# Editing a minibinder against a Paenibacillus HPr protein

Our target was an HPr family phosphocarrier protein from Paenibacillus. Its site spanned two helical stretches and their neighbouring loops, mixing hydrophobic side chains with hydroxyl groups and positive charges.

Here is the target: MEKQFTIKNPQGIHARPAGAIMKKATEYANAQIMLEFNGRKVSAKSITGVLTLGMKAGDIITVSAEGDQAAEAIDAVGAVLETVLD

And here is the starting binder, 65 residues long: MNDDDEEDREEMIRLLAEIEELLQRDGDLGAVYREFERYARKFEDYGDLAREAYEAFEFLIEAYR

Modelled complex:
């Protein structure tokens, strides 16, 4: 399962929004949740992985998940990606 | 100069990734805190990046609990 989301944070994804993404993803303990951008695929549960993607405003990120509540996990993590946090 | 700032951020992320890997491999929080403290002196010279490094480290530890 996968969906695409657009980064809304004007300053991109730094430590605070990256941490929010990671914290939301960890609420889904029985789901593998991945973020994909520019051919790179990382676990949404790894803050260093999230930071490595270098996501900036307007970037389109693919969120995929497998396991329990995969659809809900995708929507929840995607909502955080589209939230402006600073 | 901006290229130097980007290289510093990449180095910060690499150091945090080493700490993340150590935590996942051993689960020894004492060792992890000692290694982060050793790197913290480098982060003090990074200015605004130091704040980001500390924030990221806090999230790392929080996720492991």
């Amino acid at each position: 399962m996968e969906k695409q989301f657009t980064i809304k944070n004007p300053q991109g994804i730094h430590a605070r929004p990256a941490g929010a993404i990671m914290k939301k993803a960890t609420e889904y303990a029985n789901a593998q949740i991945m973020l994909e951008f520019n051919g790179r695929k990382v676990s949404a549960k790894s803050i260093t992985g999230v930071l490595t993607l270098g996501m900036k405003a307007g970037d389109i990120i693919t969120v995929s998940a497998e396991g329990d509540q995969a659809a809900e996990a995708i929507d929840a993590v995607g909502a955080v990606l589209e939230t402006v946090l600073d | 100069m901006n290229d130097d700032d980007e290289e510093d951020r990449e180095e910060m992320i690499r150091l945090l990734a080493e700490i993340e890997e150590l935590l996942q491999r051993d689960g020894d929080l004492g060792a992890v805190y000692r290694e982060f403290e050793r790197y913290a002196r480098k982060f003090e010279d990074y200015g605004d990046l130091a704040r980001e490094a500390y924030e990221a480290f806090e999230f790392l530890i929080e996720a492991y609990r």

All the structures and binding effects were computed rather than measured.

At the start, the binder's first helix laid Ile13 on the target's Leu51 and Ala17 on its Thr48, while Glu20 hydrogen-bonded to the target's Ser46 and Thr48. Along the binder's third helix, Glu52, Phe59, Leu60, Glu62 and Ala63 faced a target surface that included His14, Ala15, Gly19, Met22, Lys23 and Ile47. Each variant was built on the best design so far, the current lead, and compared with it.

## E52I

The model said E52I greatly weakened the interface. The binder's Glu52 had rested against the target's His14 and Ala15 and hydrogen-bonded to the Ala15 backbone. With isoleucine, the binder could not be placed reliably, plausibly because a hydrocarbon side chain cannot make that bond.

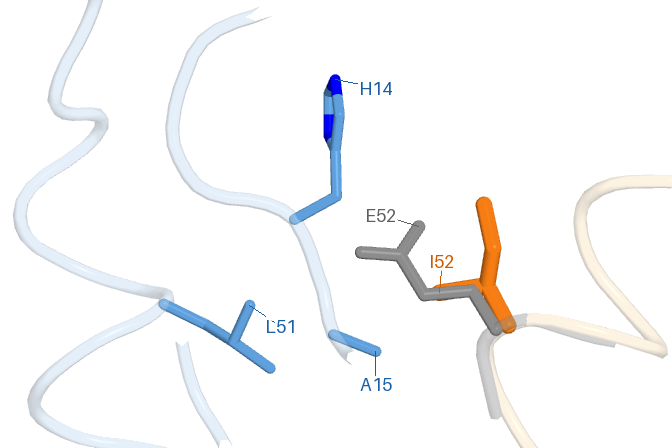
E52I is overlaid on the earlier pose near target His14, Ala15 and Leu51, with the old side chain gray, the new one orange and target residues blue. In every panel, a dashed line is a polar contact in that particular model; the discussion ignores those that don't recur across predictions.

## F59N

F59N left predicted binding about the same, and was not kept. The binder's Phe59 had covered the target's Gly19, Met22, Lys23 and Ile47. Asparagine gave up Met22 and Ile47 but hydrogen-bonded to Lys23, perhaps an even trade.

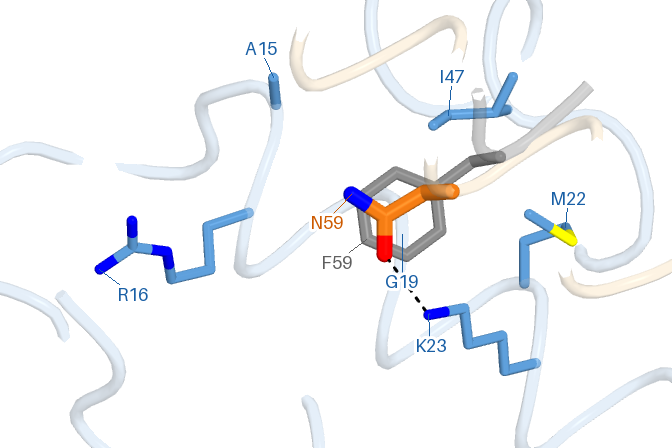
F59N is shown with target Gly19, Met22, Lys23 and Ile47.

## L16M + A56V

The predicted verdict on L16M + A56V was stabilizing, and this variant became the current lead. Binder position 16 only grazed the target's Thr48 either way. Val56, however, settled against the target's Ala15 and Ile47, which alanine had hardly reached, and binder Glu20 added contacts with target Ser46 and the Ile47 backbone. Better hydrophobic filling is a reasonable guess, though neither edit was tested alone.

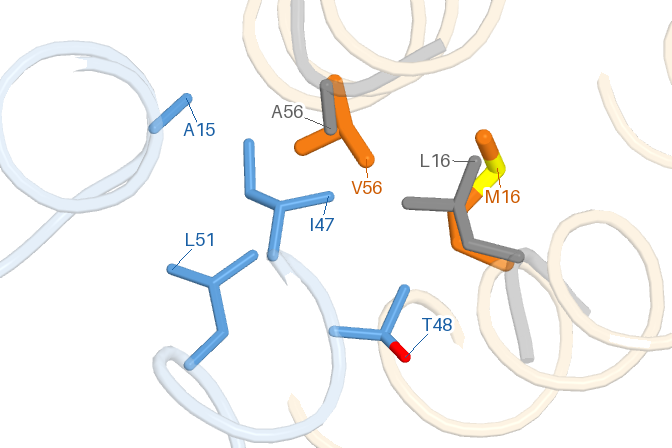
L16M + A56V is shown with target Ala15, Ile47, Thr48 and Leu51.

## G27T

According to the model, G27T strengthened the interface, so it was carried forward. This binder loop position had no lasting target contact before or after. Binder Glu55 gained packing against the target's Arg16, but the contacts do not explain how.

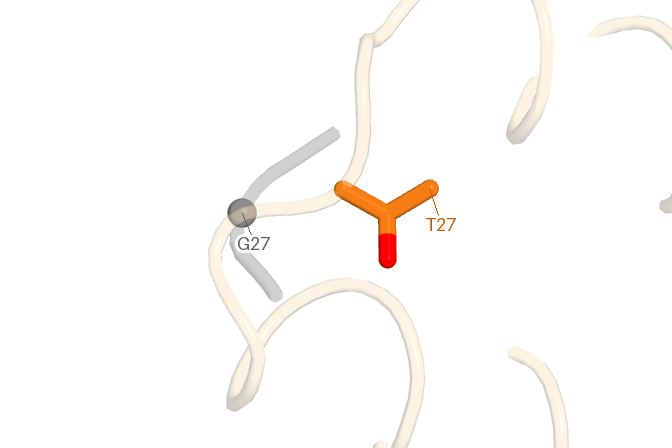
G27T is shown with no target residue close enough to draw.

## F59N, with Met16, Thr27 and Val56

In this setting, F59N was predicted to make the design bind worse. The binder's ring had also reached the target's Arg16 here, whereas asparagine offered only a hydrogen bond to target Lys23 and contact with Ile47. Binder Glu55 lost Arg16 too, so the trade apparently cost more packing than before.

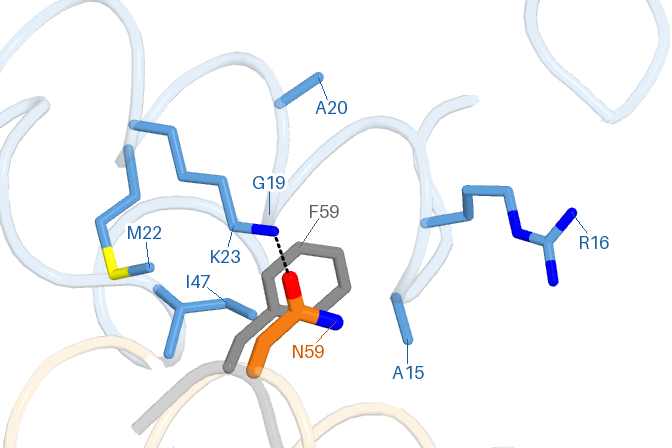
F59N is shown with target Arg16, Gly19, Met22, Lys23 and Ile47.

## M16Q + A63W

M16Q + A63W was computed to be strongly destabilizing for binding. Binder Met16 had brushed the target's Thr48, and Ala63 had sat against the target's Met22; afterwards, no dependable arrangement emerged. Polar glutamine may have disturbed the binder's own packing, or tryptophan may have been too bulky.

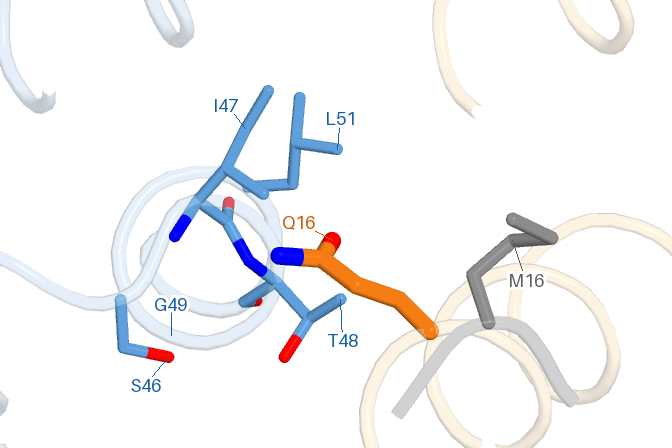
M16Q is overlaid on the earlier pose near target Ser46, Ile47, Thr48 and Leu51.

## R9P + M16Q

The model found a far weaker interface with R9P + M16Q. Binder Arg9 had hydrogen-bonded to the target's His14, and now the whole placement became uncertain. Proline could have disrupted the first helix, but M16Q, shared with the previous variant, was also a suspect.

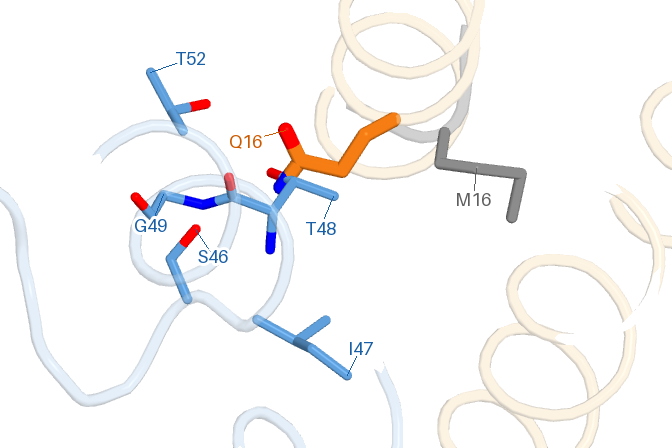
M16Q is overlaid on the earlier pose near target Ser46, Ile47, Thr48 and Thr52.

## E52K

E52K made predicted binding much worse. The model could no longer dock the binder with confidence. Binder Glu52 could accept a hydrogen bond from the target's Ala15 backbone, at the start of a helix, where negative charge is generally welcome. Lysine, a positively charged donor, presumably suited neither feature.

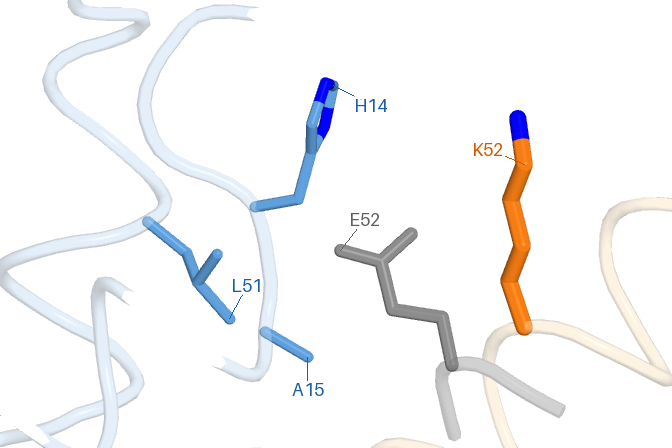
E52K is shown with target His14, Ala15 and Leu51.

## I13R + E52Y

For I13R + E52Y, the computed verdict was severely destabilizing, with no trustworthy pose. Arginine put a charge where binder Ile13 had met the target's hydrophobic Leu51, and tyrosine replaced the carboxylate bonded to the target's Ala15. Either might have been enough.

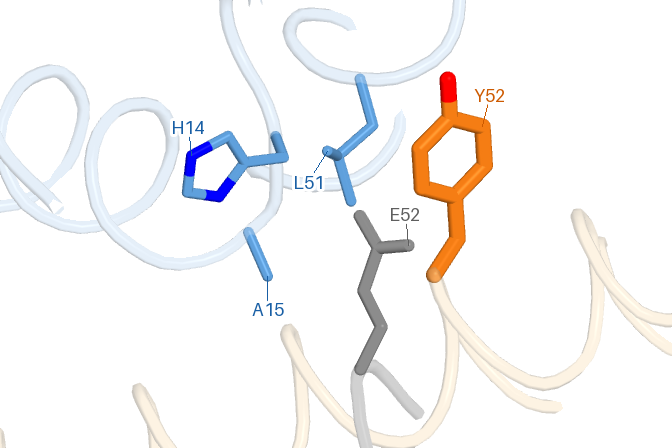
E52Y is shown with target His14, Ala15 and Leu51.

## A63V

The model said A63V strengthened the interface, and it joined the current lead. Like alanine, valine leaned on the target's Met22, but it offered more hydrophobic surface. Binder Glu20 gained a hydrogen bond to the target's Thr48 backbone, and binder Glu62 packed against target Lys23, suggesting a snugger fit overall.

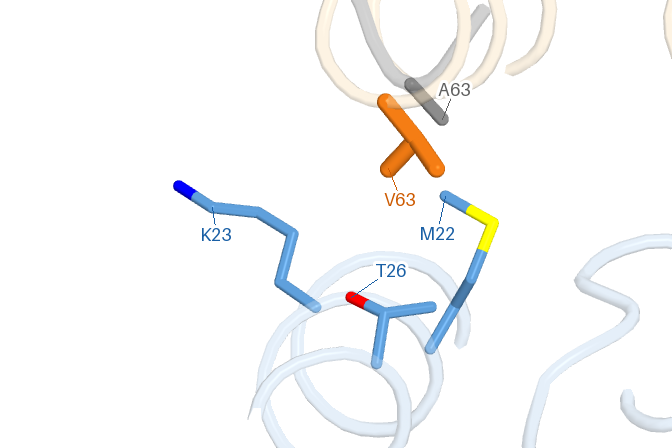
A63V is shown with target Met22, Lys23 and Thr26.

## D48Y

With D48Y, the design was expected to bind about as before, so the current lead stood. Binder Asp48 had made no consistent contact, and tyrosine merely skimmed the target's His14.

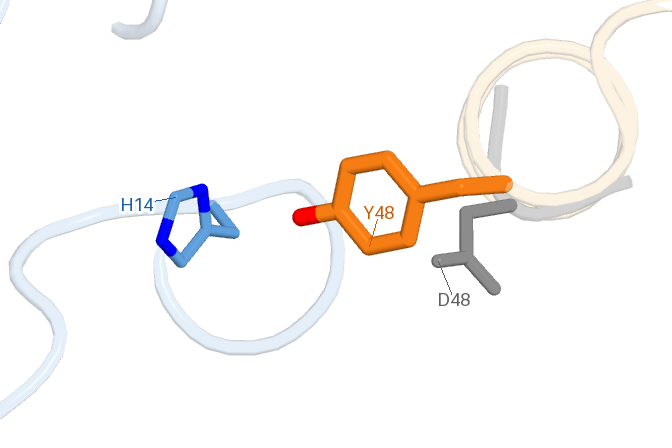
D48Y is shown with target His14.

## G47P + F59N

G47P + F59N came out as stabilizing in the prediction, and both edits were kept. Binder position 47 had no stable target contact either way. Asn59 lost the ring's contacts with target Arg16 and Met22, but retained Gly19, Lys23 and Ile47 and hydrogen-bonded to Lys23.

Recall that F59N alone had been neutral once and harmful once. Proline may have stiffened the early part of the third helix, or the recently added Val63 may have changed the setting. No variant separated these possibilities.

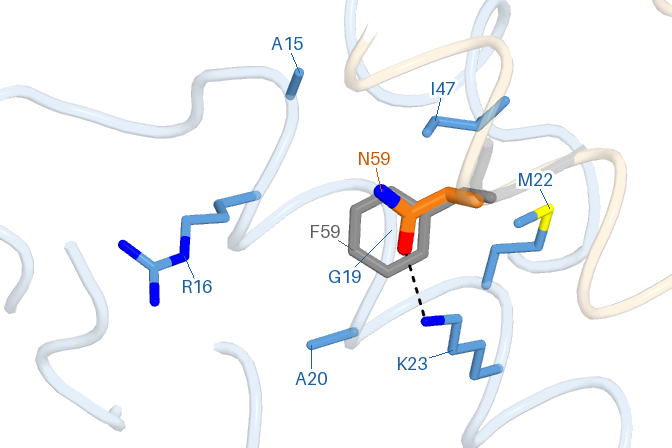
F59N is shown with target Arg16, Gly19, Met22, Lys23 and Ile47.

## E55T

In the model, E55T left the interface about as strong, and it was set aside. Threonine lay against the target's Ala15 and Arg16, which binder Glu55 had only brushed, so closer contact did not guarantee a gain.

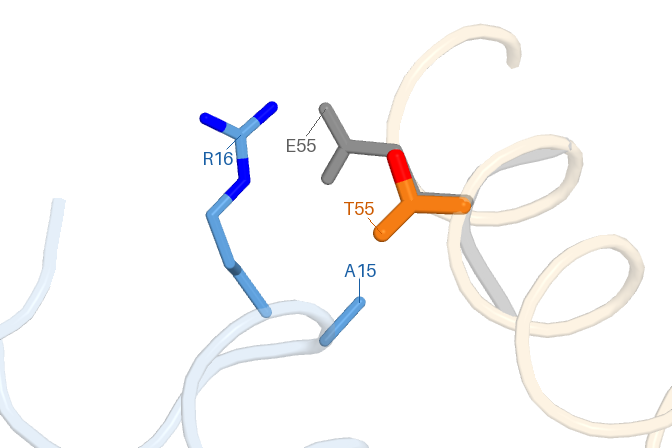
E55T is shown with target Ala15 and Arg16.

## E52M + E55K

E52M + E55K was predicted to make binding far worse. The binder shifted: Met52 lacked the bond to target Ala15 and just grazed target Thr52, while Lys55 found no steady partner. The first helix lost packing on the target's Leu51 and Thr48. Binder Glu6 formed a salt bridge with target Arg40, but binder Arg9 brought a like charge close by. This fitted the other losses of Glu52, although E55K may have contributed.

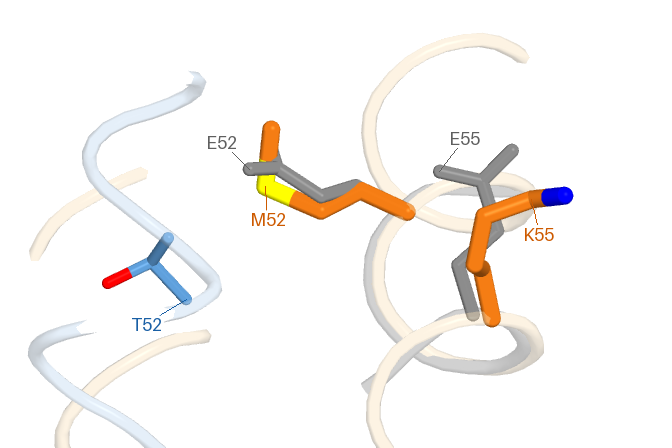
E52M + E55K is shown near target Thr52, with the old binder overlaid on the new pose.

## D48Y, with Pro47 and Asn59

The computed verdict on D48Y was again neutral, and it was not retained. Neither side chain at this binder position engaged the target steadily.

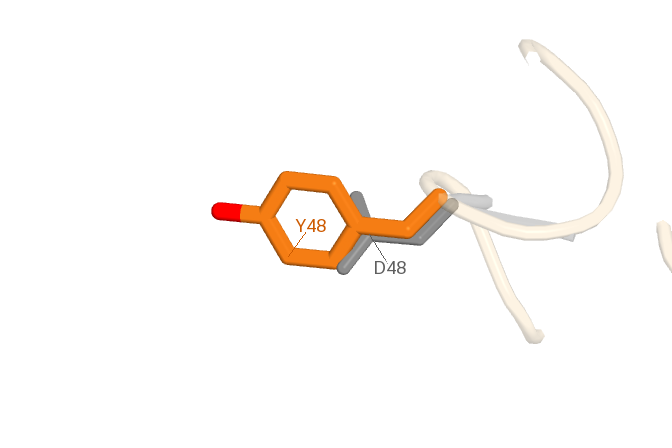
D48Y is shown with no target residue near enough to draw.

## V56T + N59P

The model indicated that V56T + N59P weakened the interface. Threonine, shaped like valine but more polar, held the target's Ile47 and lost its Ala15. Proline reached target Met22 but gave up Ile47 and the hydrogen bond to Lys23, and may have strained the binder's helix. Binder Val63 gained target Thr26, while binder Glu20 lost packing on target Thr48. Neither edit could be blamed alone.

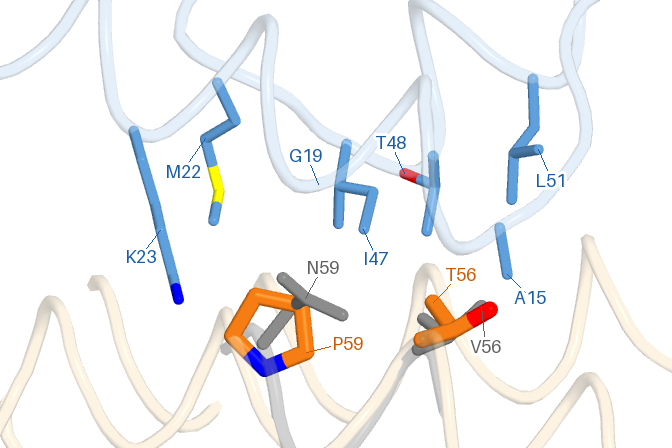
V56T + N59P is shown with target Ala15, Gly19, Met22, Lys23 and Ile47.

## R9Y + Y33R

R9Y + Y33R made little difference to predicted binding, and neither was kept. Binder Tyr9 hydrogen-bonded to the target's His14, which arginine by then scarcely touched. Position 33, on the binder's second helix, had no regular target contact in either form.

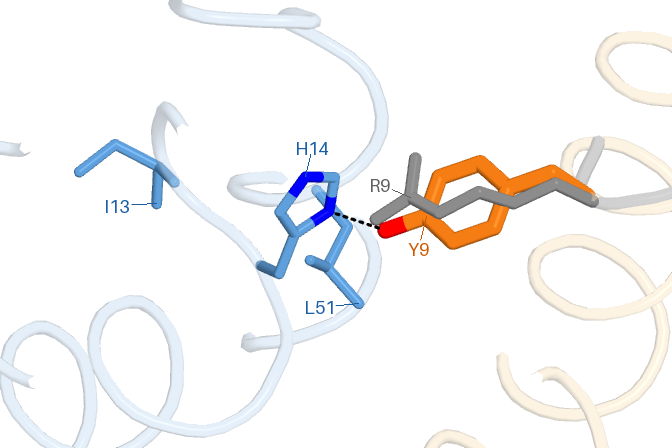
R9Y is shown with target Ile13, His14 and Leu51.

## E18V

E18V was modelled as neutral for binding, leaving the current lead unchanged. Neither glutamate nor valine at this spot on the binder's first helix maintained contact with the target.

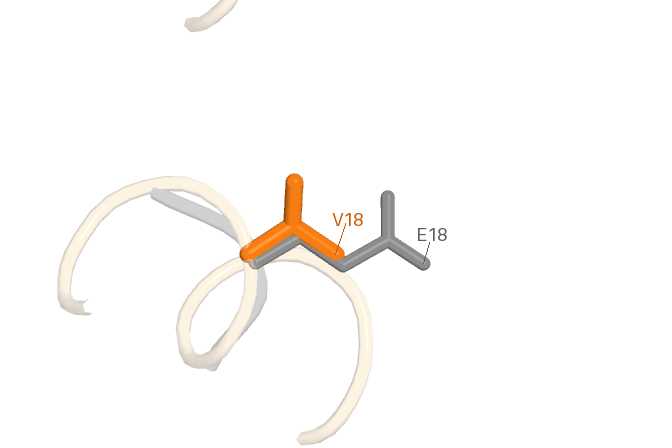
E18V is shown with no target residue within drawing range.

## V63H

The model said V63H weakened the interface. Histidine kept the target's Met22 and reached its Thr26, but binder Asn59 lost contact with target Gly19. The larger, more polar ring may have nudged the helix out of place.

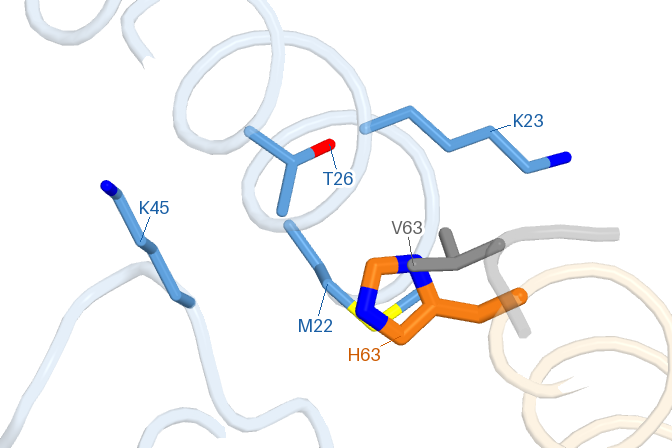
V63H is shown with target Met22, Lys23, Thr26 and Lys45.

## L16M + G27T + G47P + A56V + F59N + A63V

The best design carried these six edits. It was predicted to bind far better than the start, with a confidently modelled interface.

Here is its sequence: MNDDDEEDREEMIRLMAEIEELLQRDTDLGAVYREFERYARKFEDYPDLAREAYEVFENLIEVYR

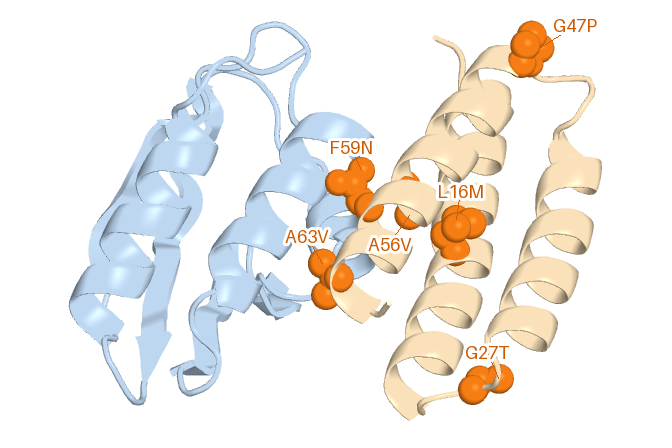
The final complex is shown with the target pale blue, the binder pale orange and side chains that differ from the start as orange spheres.

So what did this target want? Most clearly, the predictions favored glutamate at binder position 52, bonded to the target's Ala15 backbone; every variant replacing it fared far worse. They also favored modest hydrophobic side chains: valine at 63 against target Met22 and, from paired edits only, valine at 56 against target Ala15 and Ile47. Binder position 59 took either an aromatic ring or an asparagine bonded to target Lys23, depending on context.

The rest of the modelled interface paired binder Ile13, Ala17 and Leu60 with target Leu51, Thr48 and Ile47, respectively. Binder Glu20 hydrogen-bonded along target Ser46 to Thr48, and binder Glu62 formed a salt bridge with target Lys23. None of these was edited alone.

The predictions argued against hydrophobic or positive replacements at binder position 52 and large rings at 63. Less directly, because they came in pairs, they warned against proline at 9 or 59, arginine at 13, glutamine at 16 and threonine at 56.